User: The target is an abasic site processing protein, with this sequence: MCGRYTLTVTLDELMVHFYSSLSGSVRHQPRFNISPSQTVLAVINDGVHNRIGPLKWGLIPSWSKDDKTALANARAETLKDKPAFKVPFARKRCLIPADSFFEWKKTEAGKQPMRIMLKSGKLFSMAGLYETWIAPDGQKINSCTIITTTANSLVAGIHHRMPVILSPQDEAVWLNRNIHDPEAALMPLLKPYPAEEMKAYPVPSLVGNARNDVPECIQQLAP

The starting binder is a nanobody, numbered sequentially rather than by an antibody scheme: QLQLQESGPGLVKPSETLSLTCTVSGGSIDLDDYSWGWIRQPPGKGLEWIGHIASFGRKYYNPSLENRVTISVDTSKNQFSLKLSSVTAADTAVYYCARGLEDADLRNGNEIDYRGQGTLVTVSS

Computed backbone of the complex, before any changes:
Amino acid sequence: MCGRYTLTVTLDELMVHFYSSLSGSVRHQPRFNISPSQTVLAVINDGVHNRIGPLKWGLIPSWSKDDKTALANARAETLKDKPAFKVPFARKRCLIPADSFFEWKKTEAGKQPMRIMLKSGKLFSMAGLYETWIAPDGQKINSCTIITTTANSLVAGIHHRMPVILSPQDEAVWLNRNIHDPEAALMPLLKPYPAEEMKAYPVPSLVGNARNDVPECIQQLAP
Amino acid sequence: QLQLQESGPGLVKPSETLSLTCTVSGGSIDLDDYSWGWIRQPPGKGLEWIGHIASFGRKYYNPSLENRVTISVDTSKNQFSLKLSSVTAADTAVYYCARGLEDADLRNGNEIDYRGQGTLVTVSS
């Protein structure tokens, strides 16, 4: 599963990258250990403009009777057929910006956290789905899930799954609300990102505790 | 093959704690890639979700039971457990342990990939 990531760039960098405006009042500081149940930044297209706004990581289906279960990931292979993801895949797609994610490599000594990122060091988008859940009292919770796929050859040495990372060209397609046949146009995008464009390095074990949101989480360890 | 087996007392007195264990064999309890949970079927009724441990370790419980239920894992014994306190006759049911993939909603039975055979627990004086 994809359960930890970073977003260390500024809000201005995000707005420029996505040609977007803010959805209401948005505050962002560099984050080094984002985990499920936390509020994250996401990009949606409102039909006219891209907007950056907060979503709770952990999708709550719109038909759920309560907010007591949430889905942090959606597997690309089956999401079009699952009740929780079927409608969001058709109509409620988002981008979840990141500059790296973490996965734990199994070793004889235990688990080694690895930072996985683009070789360029640049910001990228993970493909996501969002939903609005409305409580019986009218309270709204806006939530998201990160789509995962089979690991590419780099990530496979660490973990068997990876987030779906979209190229800049595919970002616009993913956000397009006017796609006539979403299944035919979008499923081909949900593939592993090219391994040759990515790199990974070991980081300190303190990242294992989600309460540690500090620059040391991305400190490269010596080989 | 992975197998899940429920065990525990079949009779529990009212106001006491129902305690069940699920023993996993043919595989390991892995909280990174799987969800592990409990469901039950009261006599003559449909399946009811009790709760689960999601793939990232977060616990979710049915709101109607939330104040009375605890789910825990013992990886050294490859077991996970259910405790349901302050039971009444309404808690009489067949109890099943279950596994799903990391994106499974265990409230939906179609998303359970392995389930135990079930164990009847009767709440009676």

Where does it sit?

Reply: The site combines target loops carrying Met1, Lys68, Lys82 and His160 with strands carrying Arg75, Glu103 and Lys111. Many of these side chains are basic, and the nanobody meets several with acidic ones. All structures and binding outcomes here are computational predictions, not measured results.

User: How does the mutant Y60F/E102D fare?

Reply: The calculation favors it, and it becomes the parent sequence. In the binder's CDR2, Tyr60 rests against target Lys68, Thr69 and Ala70, whereas Phe60 keeps only Lys68. In CDR3, the shorter Asp102 retains the contact with target Met1 and the salt bridge to Arg75, but no longer packs against that arginine. The nanobody shifts, so its Arg58 reaches target Pro36 and Ala70 while CDR1 loses contacts. Neither substitution can be credited alone.

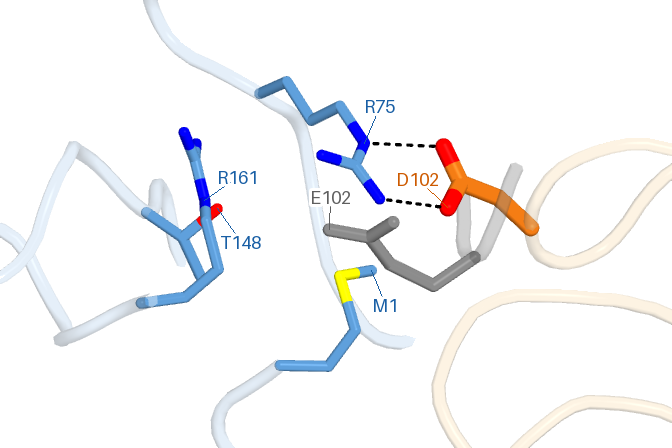
E102D beside target Met1, Arg75, Thr148 and Arg161, with the old side chain gray, the new one orange and target residues blue. Throughout, dashed lines are the polar contacts of just the one model drawn; a bond that most other predictions lack is treated as absent in the text.

User: What about S55R?

Reply: It is strongly disfavored. Ser55 in CDR2 only grazes target Ala72, and with arginine the nanobody has no reliable placement. The long side chain may be hard to accommodate in this particular parent sequence, though no contacts are available to confirm that.

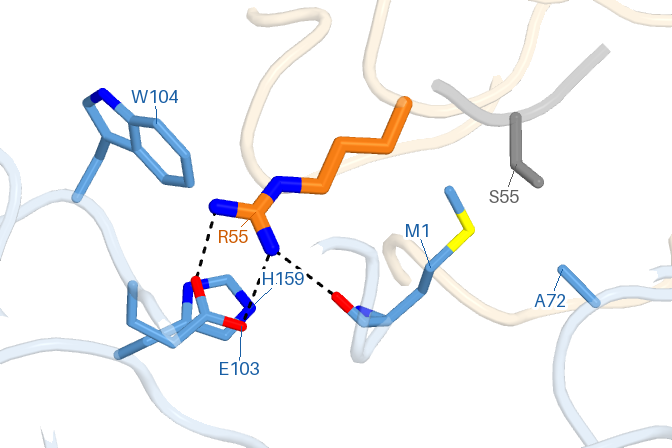
S55R with target Met1, Ala72, Glu103, Trp104 and His159.

User: And F60D?

Reply: The calculation strongly disfavors this mutant too. Binder Phe60 lies against target Lys68, and although aspartate could in principle pair with lysine, no dependable pose emerges. The position may need nonpolar contact with the lysine's hydrocarbon stem more than an opposite charge.

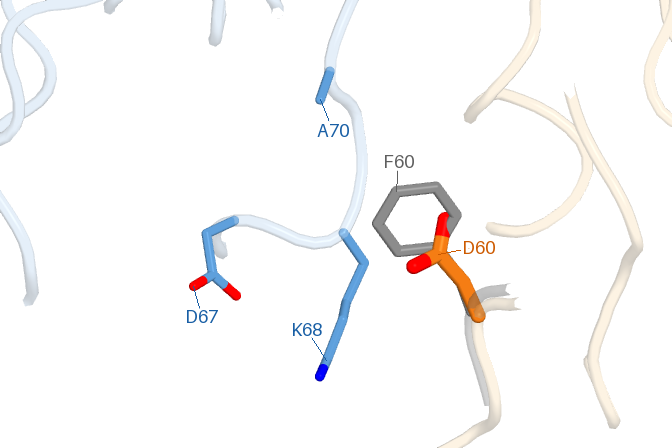
F60D laid onto the parent sequence's pose, with target Asp67, Lys68 and Ala70.

User: What happens with F60L/D102E?

Reply: It is disfavored. Binder Leu60 still meets target Lys68, and Glu102 keeps the Met1 contact and Arg75 salt bridge while adding packing against Arg75. As the pose moves, binder Asp103 gains contacts, but Trp49, Phe56 and Arg58 lose theirs with target Lys68, Cys2 and Pro36, respectively. Those losses may outweigh the gains in CDR3.

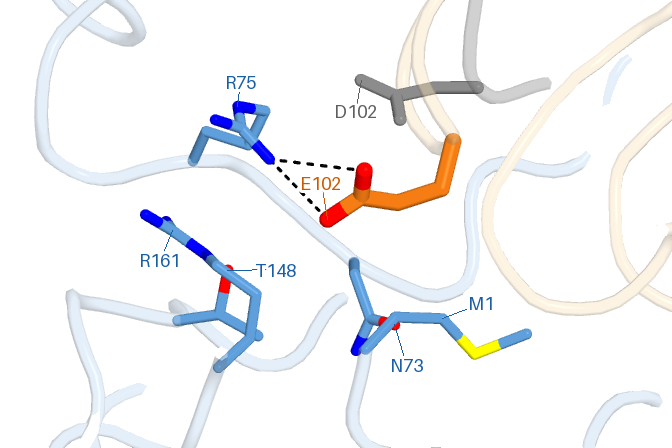
D102E with target Met1, Asn73, Arg75, Thr148 and Arg161.

User: How about F60L/D102L?

Reply: This pair is strongly disfavored, and no convincing complex is predicted. It differs from the previous mutant only at binder position 102, where leucine cannot form a salt bridge with target Arg75. The further drop suggests that the negative charge matters there.

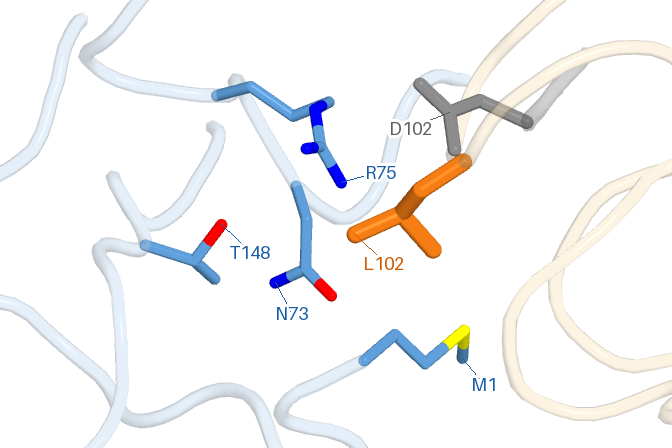
D102L with target Met1, Asn73, Arg75 and Thr148.

User: What does S35V do?

Reply: It is favored and joins the parent sequence. Neither serine nor valine at this CDR1 position makes a lasting target contact, so the effect appears indirect, perhaps through the branched valine altering how the loop sits. The pose changes: binder Asp32 gains a backbone hydrogen bond with target Met1 and a salt bridge to Lys111, and binder Asp33 hydrogen-bonds to His159. Binder Trp49 and Phe56 give up some packing.

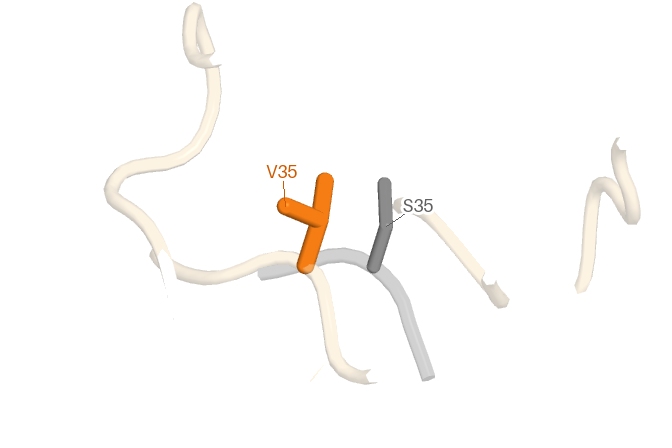
S35V, with no target residue near enough to draw.

User: What is the outcome for F60Y/R107S?

Reply: The calculation strongly disfavors it. Binder Phe60 now packs against target Lys68, Thr69 and Ala70, which Tyr60 merely brushes. In CDR3, Arg107 hydrogen-bonds to target Ser64 and leans on Thr69, while the short Ser107 holds neither. Both substitutions loosen contact with the same target loop, which may explain the size of the effect.

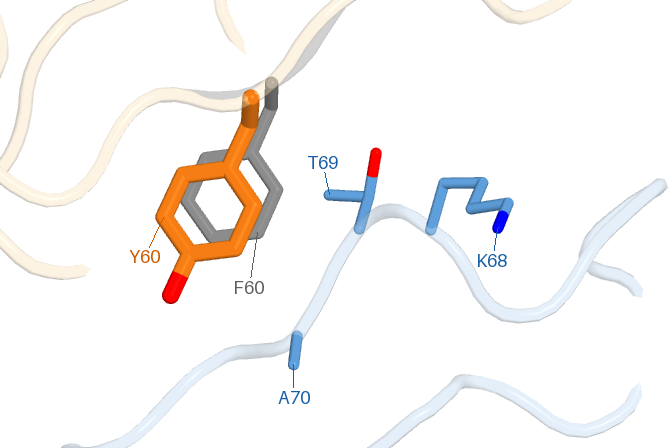
F60Y with target Lys68, Thr69 and Ala70.

User: And S55R/D105S/N108S?

Reply: This mutant is favored, and all three substitutions carry forward. Binder Ser55 simply rests on target Met1, whereas Arg55 adds a hydrogen bond to its backbone and a salt bridge to Glu103. In CDR3, Asp105 and Asn108 hardly touch the target, and the serines touch it even less. Binder Arg107 gains bonds to target Asp66 and Thr69, while CDR1 loses its hydrogen bonds to Met1 and His159.

S55R alone is strongly disfavored in the earlier parent sequence, so context matters. Val35, the new serines or both may let the arginine fit.

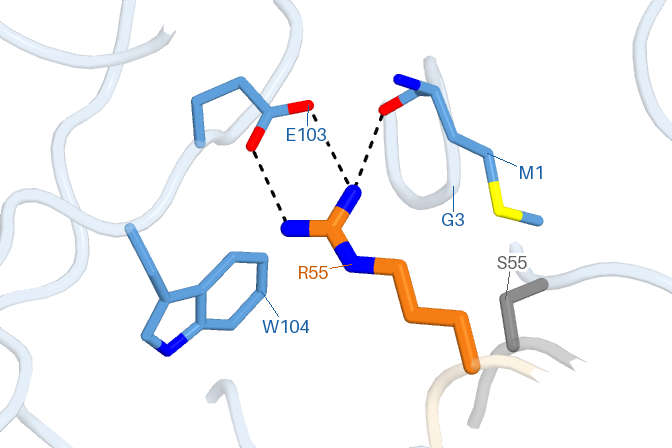
S55R with target Met1, Gly3, Glu103 and Trp104.

User: What about F60L by itself?

Reply: It is disfavored. In this parent sequence, binder Phe60 only skims target Lys68 and Ala70, and Leu60 skims Lys68 alone. So small a change in contacts does not readily explain the result.

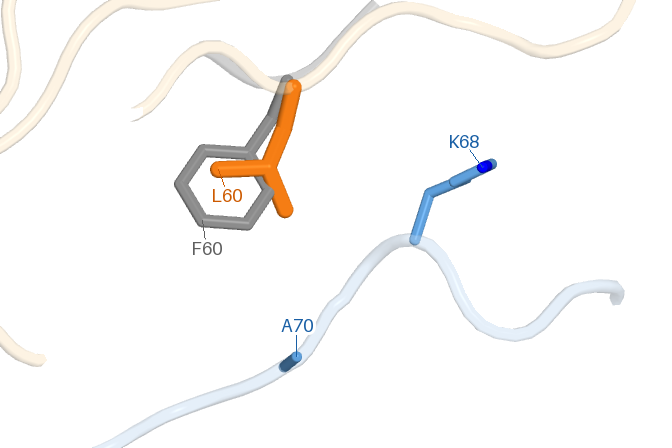
F60L with target Lys68 and Ala70.

User: How does R55S/F56G/F60Y compare?

Reply: The calculation disfavors it. Binder Ser55 still touches target Met1 but loses the hydrogen bond and the Glu103 salt bridge. The ring of binder Phe56 lies against target Gly3, Arg4 and Trp104, whereas Gly56 just brushes Met1. Tyr60 packs against target Lys68 and Thr69, and hydrogen bonds form elsewhere, but these apparently do not make up for losing the two large CDR2 side chains.

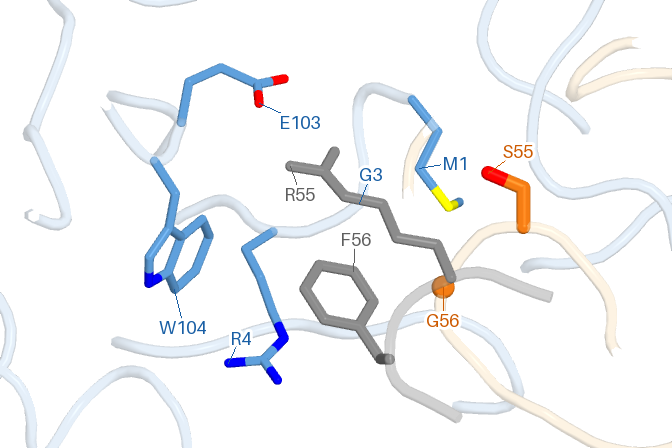
R55S/F56G with target Met1, Gly3, Arg4, Glu103 and Trp104.

User: What comes of F56L/R58G/D103G?

Reply: It is strongly disfavored, leaving the nanobody without a credible pose. In the parent sequence, binder Asp103 packs against target Ala74, Arg75 and Phe85, hydrogen-bonds to the Arg75 backbone and forms a salt bridge with Lys82. Glycine removes that side chain. The mutant also replaces the Phe56 ring and strips away Arg58, which rests on target Pro36, so the damage cannot be assigned to one substitution.

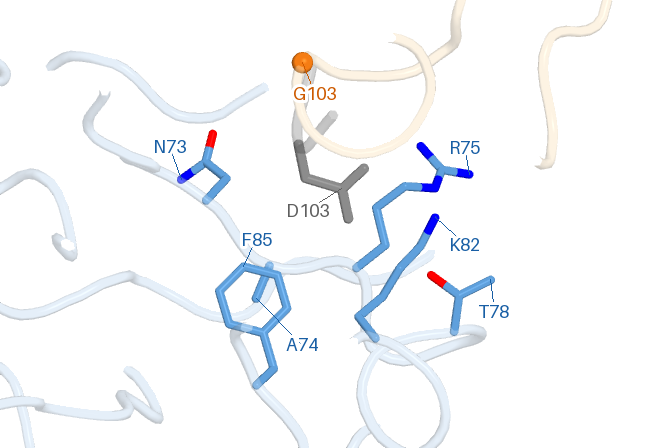
D103G with target Asn73, Ala74, Arg75, Thr78, Lys82 and Phe85.

User: And F60Y/D102Q/A104Q?

Reply: Again the calculation strongly disfavors the mutant and cannot place it reliably. Neutral Gln102 cannot reproduce the binder's salt bridge to target Arg75, consistent with the leucine result. Binder Ala104 lightly touches target Leu71 and Lys82, where glutamine might crowd the interface, and Tyr60 may also contribute.

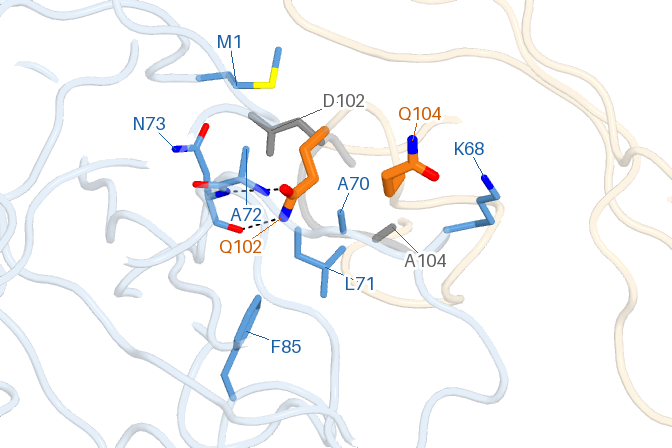
D102Q/A104Q with target Met1, Lys68, Ala70, Leu71, Ala72, Asn73 and Phe85.

User: What does F60V give?

Reply: It comes out about level, and the parent sequence keeps Phe60. Binder Val60 packs against target Lys68, which phenylalanine only skims, but Arg58 loses target Pro36 and Arg107 loses its hydrogen bond to Thr69. A ring seems unnecessary here, although the leucine result shows that being nonpolar is not enough.

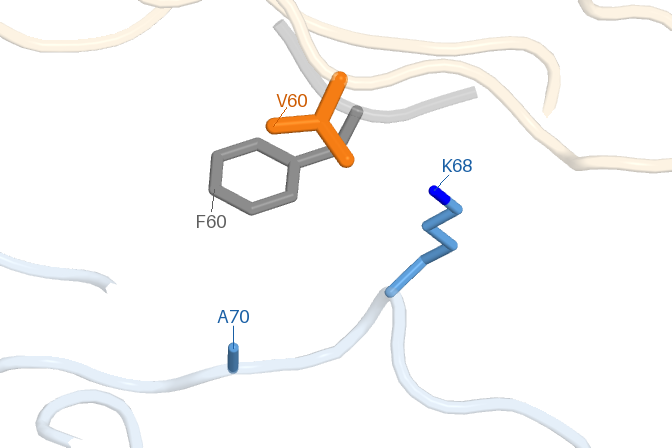
F60V with target Lys68 and Ala70.

User: How about R107S alone?

Reply: The substitution is disfavored. Binder Arg107 makes a salt bridge with target Asp66 and a hydrogen bond to Thr69, while serine has no persistent contact. Arginine's reach and charge probably help hold this target loop.

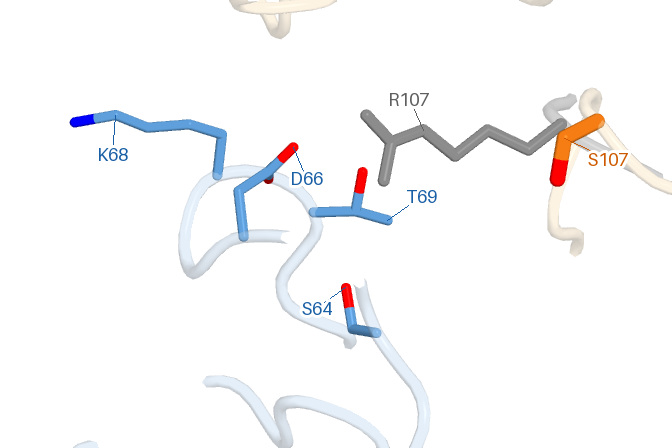
R107S with target Ser64, Asp66, Lys68 and Thr69.

User: Which design is best overall?

Reply: It carries S35V/S55R/Y60F/E102D/D105S/N108S and is strongly favored over the start, with a confidently predicted interface.

Its sequence is: QLQLQESGPGLVKPSETLSLTCTVSGGSIDLDDYVWGWIRQPPGKGLEWIGHIARFGRKFYNPSLENRVTISVDTSKNQFSLKLSSVTAADTAVYYCARGLDDASLRSGNEIDYRGQGTLVTVSS

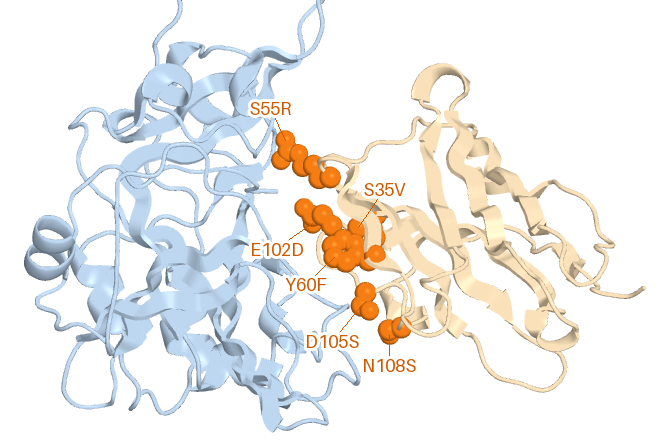
The final complex, with the target pale blue, the binder pale orange and side chains that differ from the start as orange spheres.

User: What does this target want from a binder?

Reply: The predictions favor acidic binder residues facing the target's basic ones: Asp102 with Arg75, Asp103 with Lys82, Asp32 with Lys111 and framework Glu66 with Lys68, though the last two pairs are untested by substitution. They also favor binder arginines reaching target acids, Arg107 to Asp66 and, in a suitable background, Arg55 to Glu103. Binder Phe56 and Arg58 supply packing near target Trp104 and Pro36, phenylalanine or valine suits position 60, and Val35 appears to help indirectly.

They argue against neutral residues at binder position 102, aspartate or leucine at 60, and serine at 107. Shrinking residues 56, 58 and 103 also looks unfavorable, although that evidence comes only from combined substitutions.